Sequence changes in a minibinder against Halomonas CopZ

Target, the copper resistance protein CopZ from Halomonas: MVSNLFTTSRRWIGGLAVALLTAGHAYAQDVQVTDARVSLLPGEQPGAGYFQLYNAGDEAVILVGAESDAFENVELHVSSDQDGMAHMHAVEQVEIAPGERFAFAPKGHHLMLIGRQAALEAGDEVDVRLEFSDEQRLSVTFDVVSPAAL

Starting binder, 94 residues: DEEERRRRFREFFGFPIAILDFREEAEGGAGLEELEEELERFIKQAEEFLEELEEEEDEEDKKMKKSIKELLKYLKRVLEEVKEEIEEEKRRRQ

The predicted pose of the binder on its target:
């Protein structure tokens, strides 16, 4: 009796892990996005979005914005170290050359995710639409992660 | 003015996420002291900004104060863990 209950619970965990692995890719265009994730701090602090972008095309692409129903506003930002102080600044666009792999990563470029519309926890998924200068939109699923384990 | 304070809030508080996300790469030992220094520096800057907000009385300042206090409590816990890990690393080397 008791041993059957423990065996049943293990099978469900495996199914969830497989589904999460397939959610981070977008293949609809010459632009490919991988490793998309959102880091959230406690409270109402802005979140940070990270991803890798590969321009497989023959022409430069220009990322001009992003939107998500999970947040009131999403901005493009870049970090800098000036005068020994860490600062982030909004940028209007990011150009990715043909064949370039461009990272939105800690201490570099990132999405600033402002005004959560709902509670989010590590393990959740958030859809973000990347907007390009040619008016194309690329929908990407971001995994919500914790910035550091406590 | 309020718009400037909100801009400073956004620019200031997006960066702690990057510091903490960097932590897992630093736990190999080589970057823990750098992480400690960045956390201490940021906490000091956040406390100074909190003092500026205590001199302002509008409704948005109340939300920012609460958010900064919650962030400071969290970052101070992380800093304590980083300091303990640094001391543990030193004991292993002795």
């Amino acid at each position: 009796m008791v041993s059957n209950l423990f065996t049943t619970s293990r099978r469900w965990i495996g199914g969830l892990a497989v589904a999460l692995l397939t959610a981070g890719h977008a293949y609809a265009q010459d632009v490919q996005v991988t490793d998309a994730r959102v880091s959230l701090l406690p409270g109402e602090q802005p979140g940070a979005g990270y991803f890798q972008l590969y321009n497989a095309g023959d022409e430069a692409v220009i990322l001009v914005g992003a939107e998500s129903d999970a947040f009131e506003n999403v901005e493009l930002h870049v970090s800098s170290d000036q005068d020994g102080m860490a600062h982030m600044h909004a940028v209007e666009q990011v150009e990715i050359a043909p064949g370039e792999r461009f990272a939105f990563a800690p201490k570099g470029h990132h999405l600033m995710l402002i005004g959560r519309q709902a509670a989010l926890e590590a393990g959740d998924e958030v859809d973000v639409r990347l907007e390009f200068s040619d008016e194309q939109r690329l929908s990407v699923t971001f995994d919500v992660v914790s910035p550091a384990a406590l | 003015d309020e718009e400037e304070r909100r801009r400073r809030f956004r620019e200031f508080f997006g960066f702690p996420i990057a510091i903490l996300d960097f932590r897992e790469e630093a736990e190999g030992g080589a970057g823990l002291e750098e992480l400690e220094e960045e956390l201490e520096r940021f906490i000091k800057q956040a406390e100074e900004f909190l003092e500026e907000l205590e001199e302002e009385e509008d409704e948005e300042d109340k939300k920012m104060k609460k958010s900064i206090k919650e962030l400071l409590k969290y970052l101070k816990r992380v800093l304590e863990e980083v300091k303990e890990e640094i001391e543990e690393e030193k004991r292993r080397r002795q």

The target site combined strands bearing nonpolar M88, M112 and I114, polar S39, Y50, H77 and H110, and charged R37 and E75 with loops carrying L41, Q45, P46, P106, K107 and P147. All structures and binding outcomes described here were predicted by computation, and none was measured. The helical starting binder could not be placed reliably on the target.

Trial 1. I17S and D21S, in the binder's first helix, lowered predicted affinity relative to the start. Small hydroxyl-bearing side chains replaced a hydrophobic one and an acidic one, but neither design had a dependable pose to explain the loss.

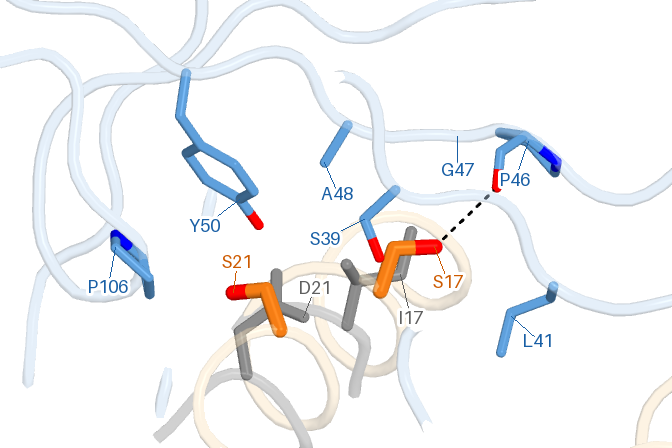
I17S and D21S near target S39, L41 and Y50, with old side chains gray, new ones orange and target residues blue. These views use one predicted model apiece and draw its polar contacts as dashes; a bond that most other predictions lack is treated as absent in the text.

Trial 2. F13Y with F22Y performed about as well as the start in silico. Adding a hydroxyl to each ring left the binder's placement uncertain, and neither change was kept.

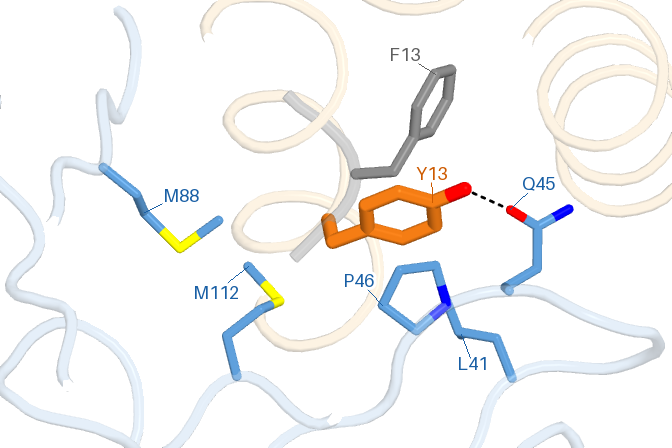
F13Y near target L41, Q45 and P46.

Trial 3. I17N left predicted affinity essentially unchanged. A polar amide here produced no credible pose either, so the start remained the best design so far.

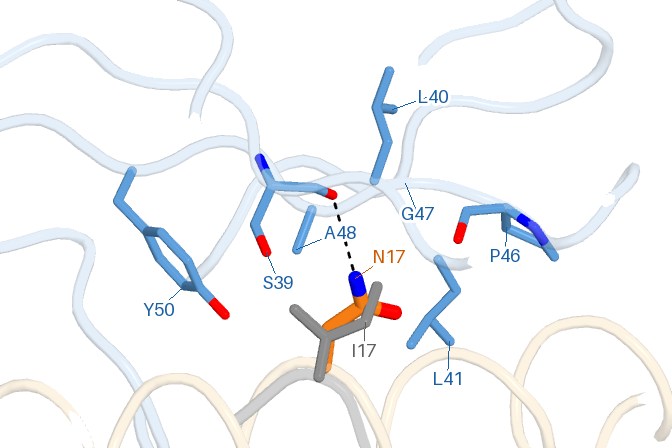
I17N beside target S39, L41 and A48.

Trial 4. A18I outperformed the start in silico and was carried forward. The binder now adopted a well-defined pose, with I18 against target Y50, P106, H110 and M112. The longer side chain probably filled space that alanine could not reach.

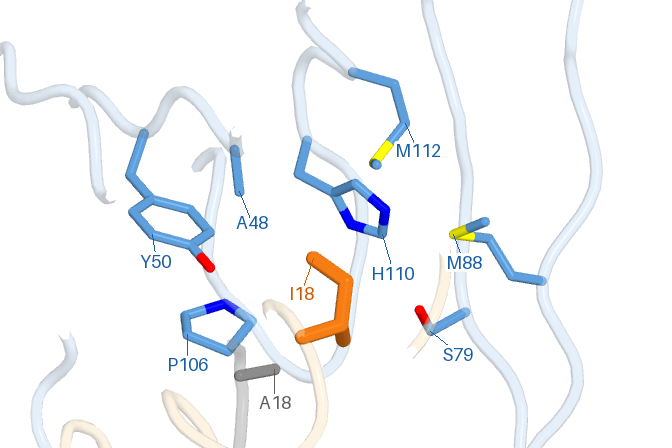
A18I among target Y50, P106, H110 and M112.

Trial 5. G14V and E24D raised predicted affinity, and both were kept. Valine rested against target P46, M88 and M112, a nonpolar patch that glycine had only grazed. Binder position 24 exchanged a salt bridge to target R37 for packing on target A148. Among other shifts, binder E38 paired with target K107, while binder I18 left target Y50. Filling the patch plausibly helped, although neither change was tested alone.

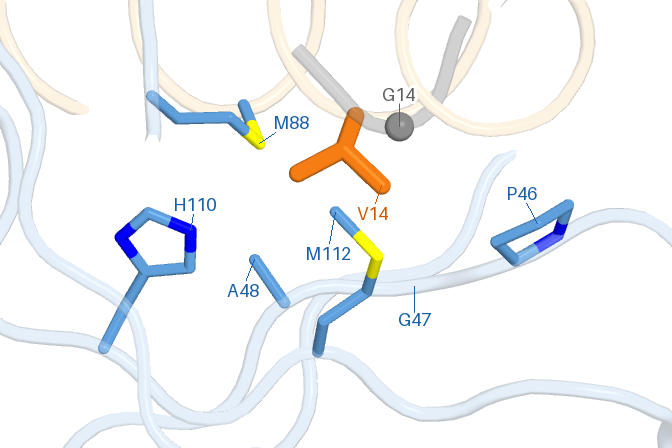
G14V near target P46, M88 and M112, with the old binder laid onto the new pose.

Trial 6. F9Y, I18E, R41L and E81A roughly matched the best design so far in silico and were not kept. Binder I18 had lain against target P106, K107 and H110; glutamate instead hydrogen-bonded to target S79, H110 and the K107 backbone, and met target M88. Contacts at the other three positions faded. This partly polar pocket apparently accommodated either chemistry, though gains and losses may have cancelled.

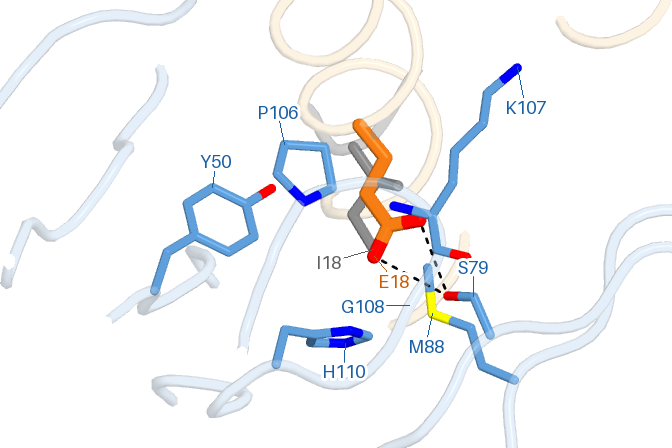
I18E among target S79, M88, K107 and H110.

Trial 7. F9Y with E38A underperformed in silico. Alanine removed the salt bridge to target K107, which may have outweighed any relief from repulsion by target D81. Binder position 9 lost only a glancing contact with target Q45, but D24 and R41 of the binder also lost contacts, leaving the cause uncertain.

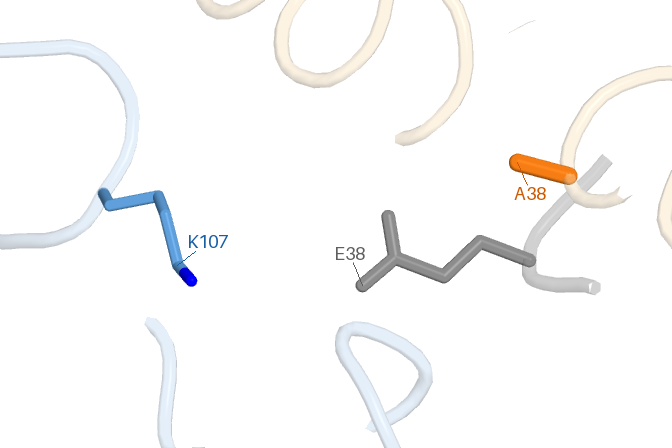
E38A beside target K107.

Trial 8. F13Y alone made no clear difference to predicted affinity and was set aside. The ring stayed against target Q45 and P46 and also reached target L41, while binder R41 lost its hydrogen bond to the backbone of target G84. Either aromatic residue seemed to suit this loop.

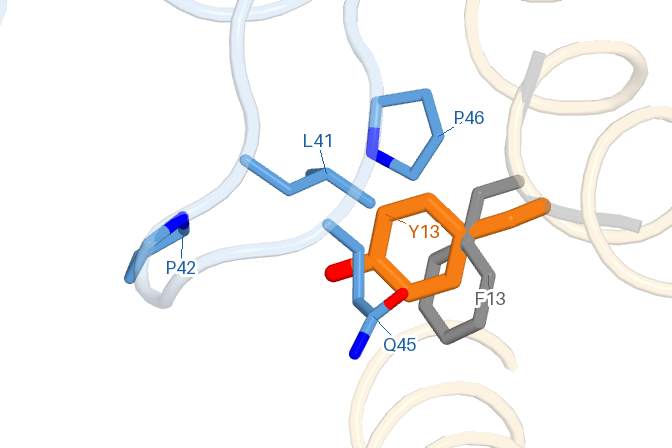
F13Y with target L41, P42, Q45 and P46.

Trial 9. With F22M, E38D, S67Q and V78L, predicted affinity was lower. Methionine preserved packing on target P106 and K107, glutamine stayed peripheral, and leucine gained contact with target L150. The shorter aspartate lost the salt bridge to target K107. As in trial 7, that loss was a plausible cause, though removing the aromatic ring may also have mattered.

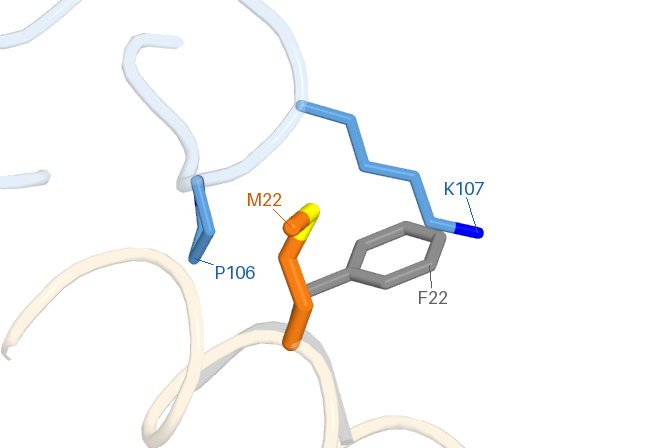
F22M beside target P106 and K107.

Trial 10. R41G was neutral in silico and was not adopted. Glycine gave up the hydrogen bond to the backbone of target G84, suggesting that this contact from the second helix contributed little.

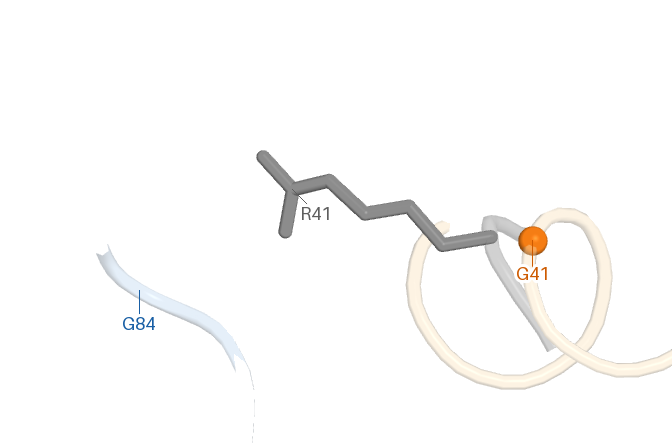
R41G near target G84.

Trial 11. R10W and F22P underperformed the best design so far in silico. Tryptophan retained arginine's contacts with target P46, M112 and I114, but proline left target P106 and K107. The pose shifted, separating binder V14 from target P46 and binder F15 from target H87 and M88. Proline, which lacks a backbone amide hydrogen, may have distorted the first helix.

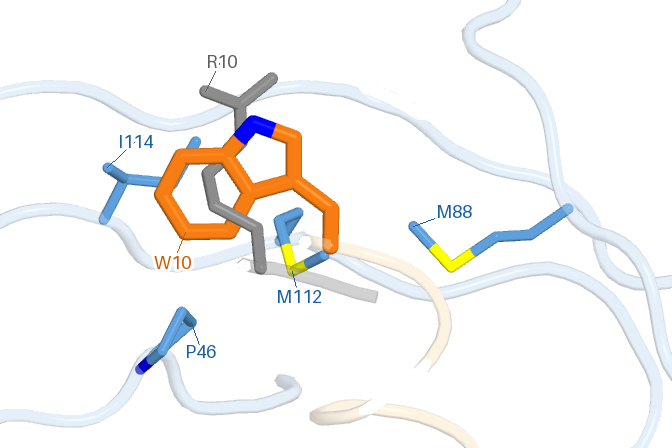
R10W near target P46, M112 and I114.

Trial 12. E11F, V14R, D21Y and Q45L gave far lower predicted affinity, and no reliable pose remained. Binder V14 had occupied the nonpolar patch, where a long, charged arginine would be expected to fit poorly. Binder D21 had hydrogen-bonded to target S39 and Y50, an arrangement that bulky tyrosine probably could not reproduce. The individual effects were not separated.

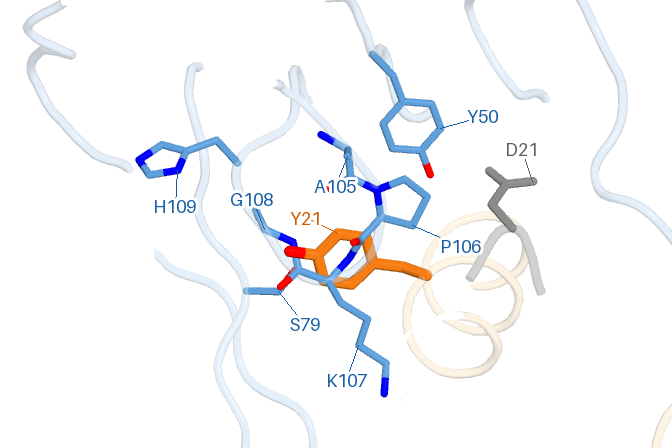
D21Y near target Y50, P106 and K107, with the variant laid onto the earlier design's pose.

Trial 13. E11A with R41N left predicted affinity about level, and neither was retained. Binder position 11 lost its packing on target M88, and position 41 its bond to target G84. Both contacts appeared dispensable in this design.

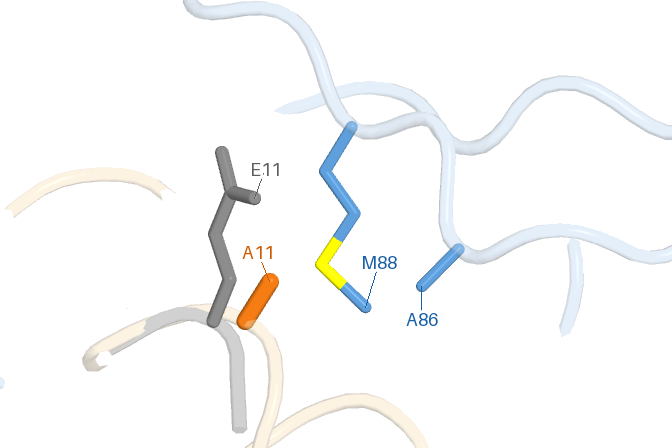
E11A near target A86 and M88.

Trial 14. I17S and F22A reduced predicted affinity. Isoleucine had nestled against target S39, L41 and P147, which serine only brushed. Alanine kept contact with target K107 but lost target P106. The smaller side chains presumably buried less of the nonpolar loop surface.

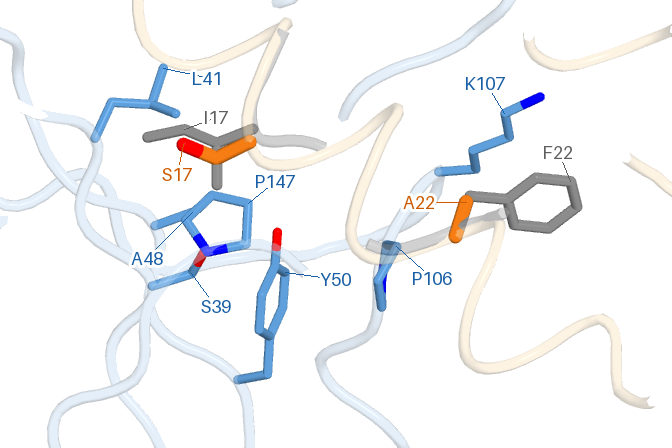
I17S and F22A with target S39, L41, P106, K107 and P147.

Trial 15. D21M with L71W underperformed by a wide margin in silico, and the binder could no longer be placed with confidence. Methionine could not replace aspartate's hydrogen bonds to target S39 and Y50. Together with trial 12, this implicated binder D21, although tryptophan at position 71, where leucine had only skimmed target L41, might have disrupted the binder's own packing.

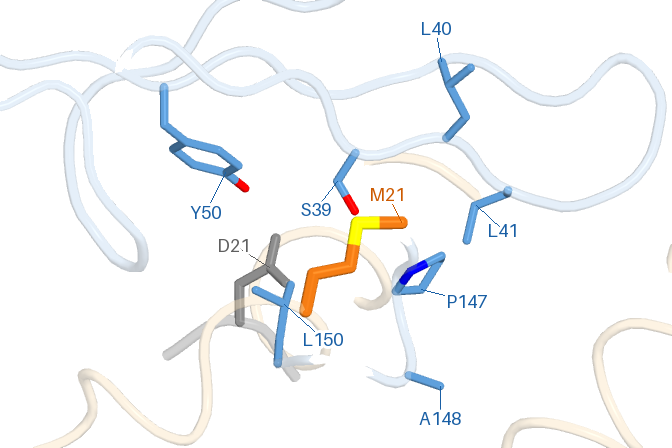
D21M near target S39, L41 and Y50.

Trial 16. F13Y, R23A, S67I and I68L outperformed the best design so far in silico, and all were carried forward. Binder I67 settled against target Q45, which serine had scarcely reached, while binder Y13 lay on target L41 and Q45 and no longer on P46. Binder positions 23 and 68 had no persistent target contact before or after. Since F13Y alone had been neutral, the gain probably involved the added packing or effects within the binder.

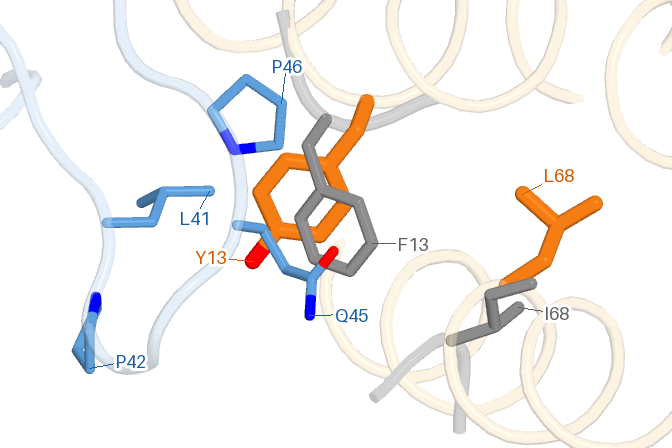
F13Y and I68L with target L41, Q45 and P46.

Trial 17. After R10Q and R41G, predicted affinity was higher, and both were kept. Glutamine held contact with target P46 but lost target I114, and glycine gave up packing on target M85. Meanwhile, binder R7 formed a salt bridge with target E75, and binder E11 reached target H77 and M112. R41G had been neutral in an earlier design, so the shorter residue at position 10 may have helped by making room for its neighbours.

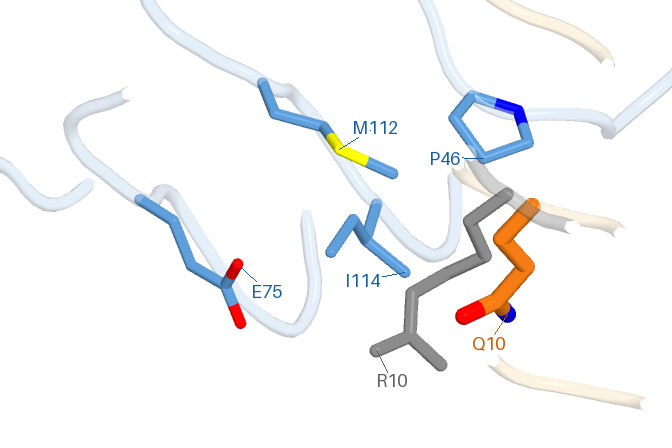
R10Q near target P46, E75, M112 and I114.

The best design overall came from trial 17 and far outperformed the start in silico, with a confidently predicted interface. It carried R10Q, F13Y, G14V, A18I, R23A, E24D, R41G, S67I and I68L.

Final binder: DEEERRRRFQEFYVFPIIILDFADEAEGGAGLEELEEELEGFIKQAEEFLEELEEEEDEEDKKMKKILKELLKYLKRVLEEVKEEIEEEKRRRQ

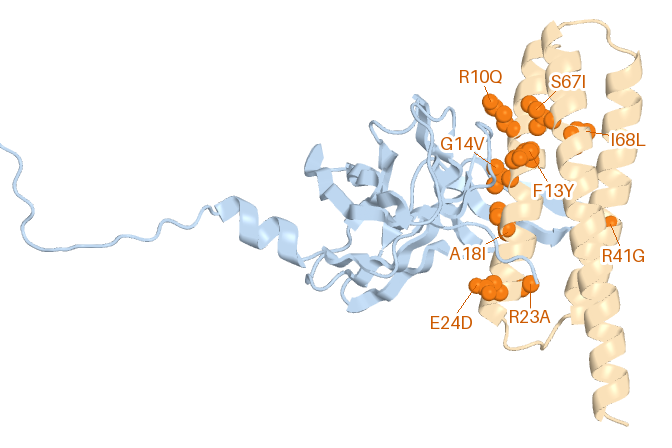
The final complex, with the target pale blue, the binder pale orange and side chains that differ from the start as orange spheres.

The predictions favored an interface carried mainly by the binder's first helix. At its centre, they favored a compact hydrophobic residue at position 14 against target P46, M88 and M112, and a side chain longer than alanine at 18 near target H110. Isoleucine at 18 was the only improvement isolated as a single change, though glutamate appeared tolerable. They also favored isoleucine at 17 against target L41 and P147, aspartate at 21 bonded to target S39 and Y50, and aromatic rings at 13 and 22 over the target loops bearing Q45 and P106, respectively.

At the rim, the favored design paired binder R7, E25 and E38 with target E75, R37 and K107, respectively, and set binder I67 against target Q45; binder position 41 needed no side chain. Judging from combined changes, the predictions argued against arginine at binder position 14, bulky replacements for aspartate at 21, small residues at 17 and 22, proline within the first helix, and shortening the glutamate at 38.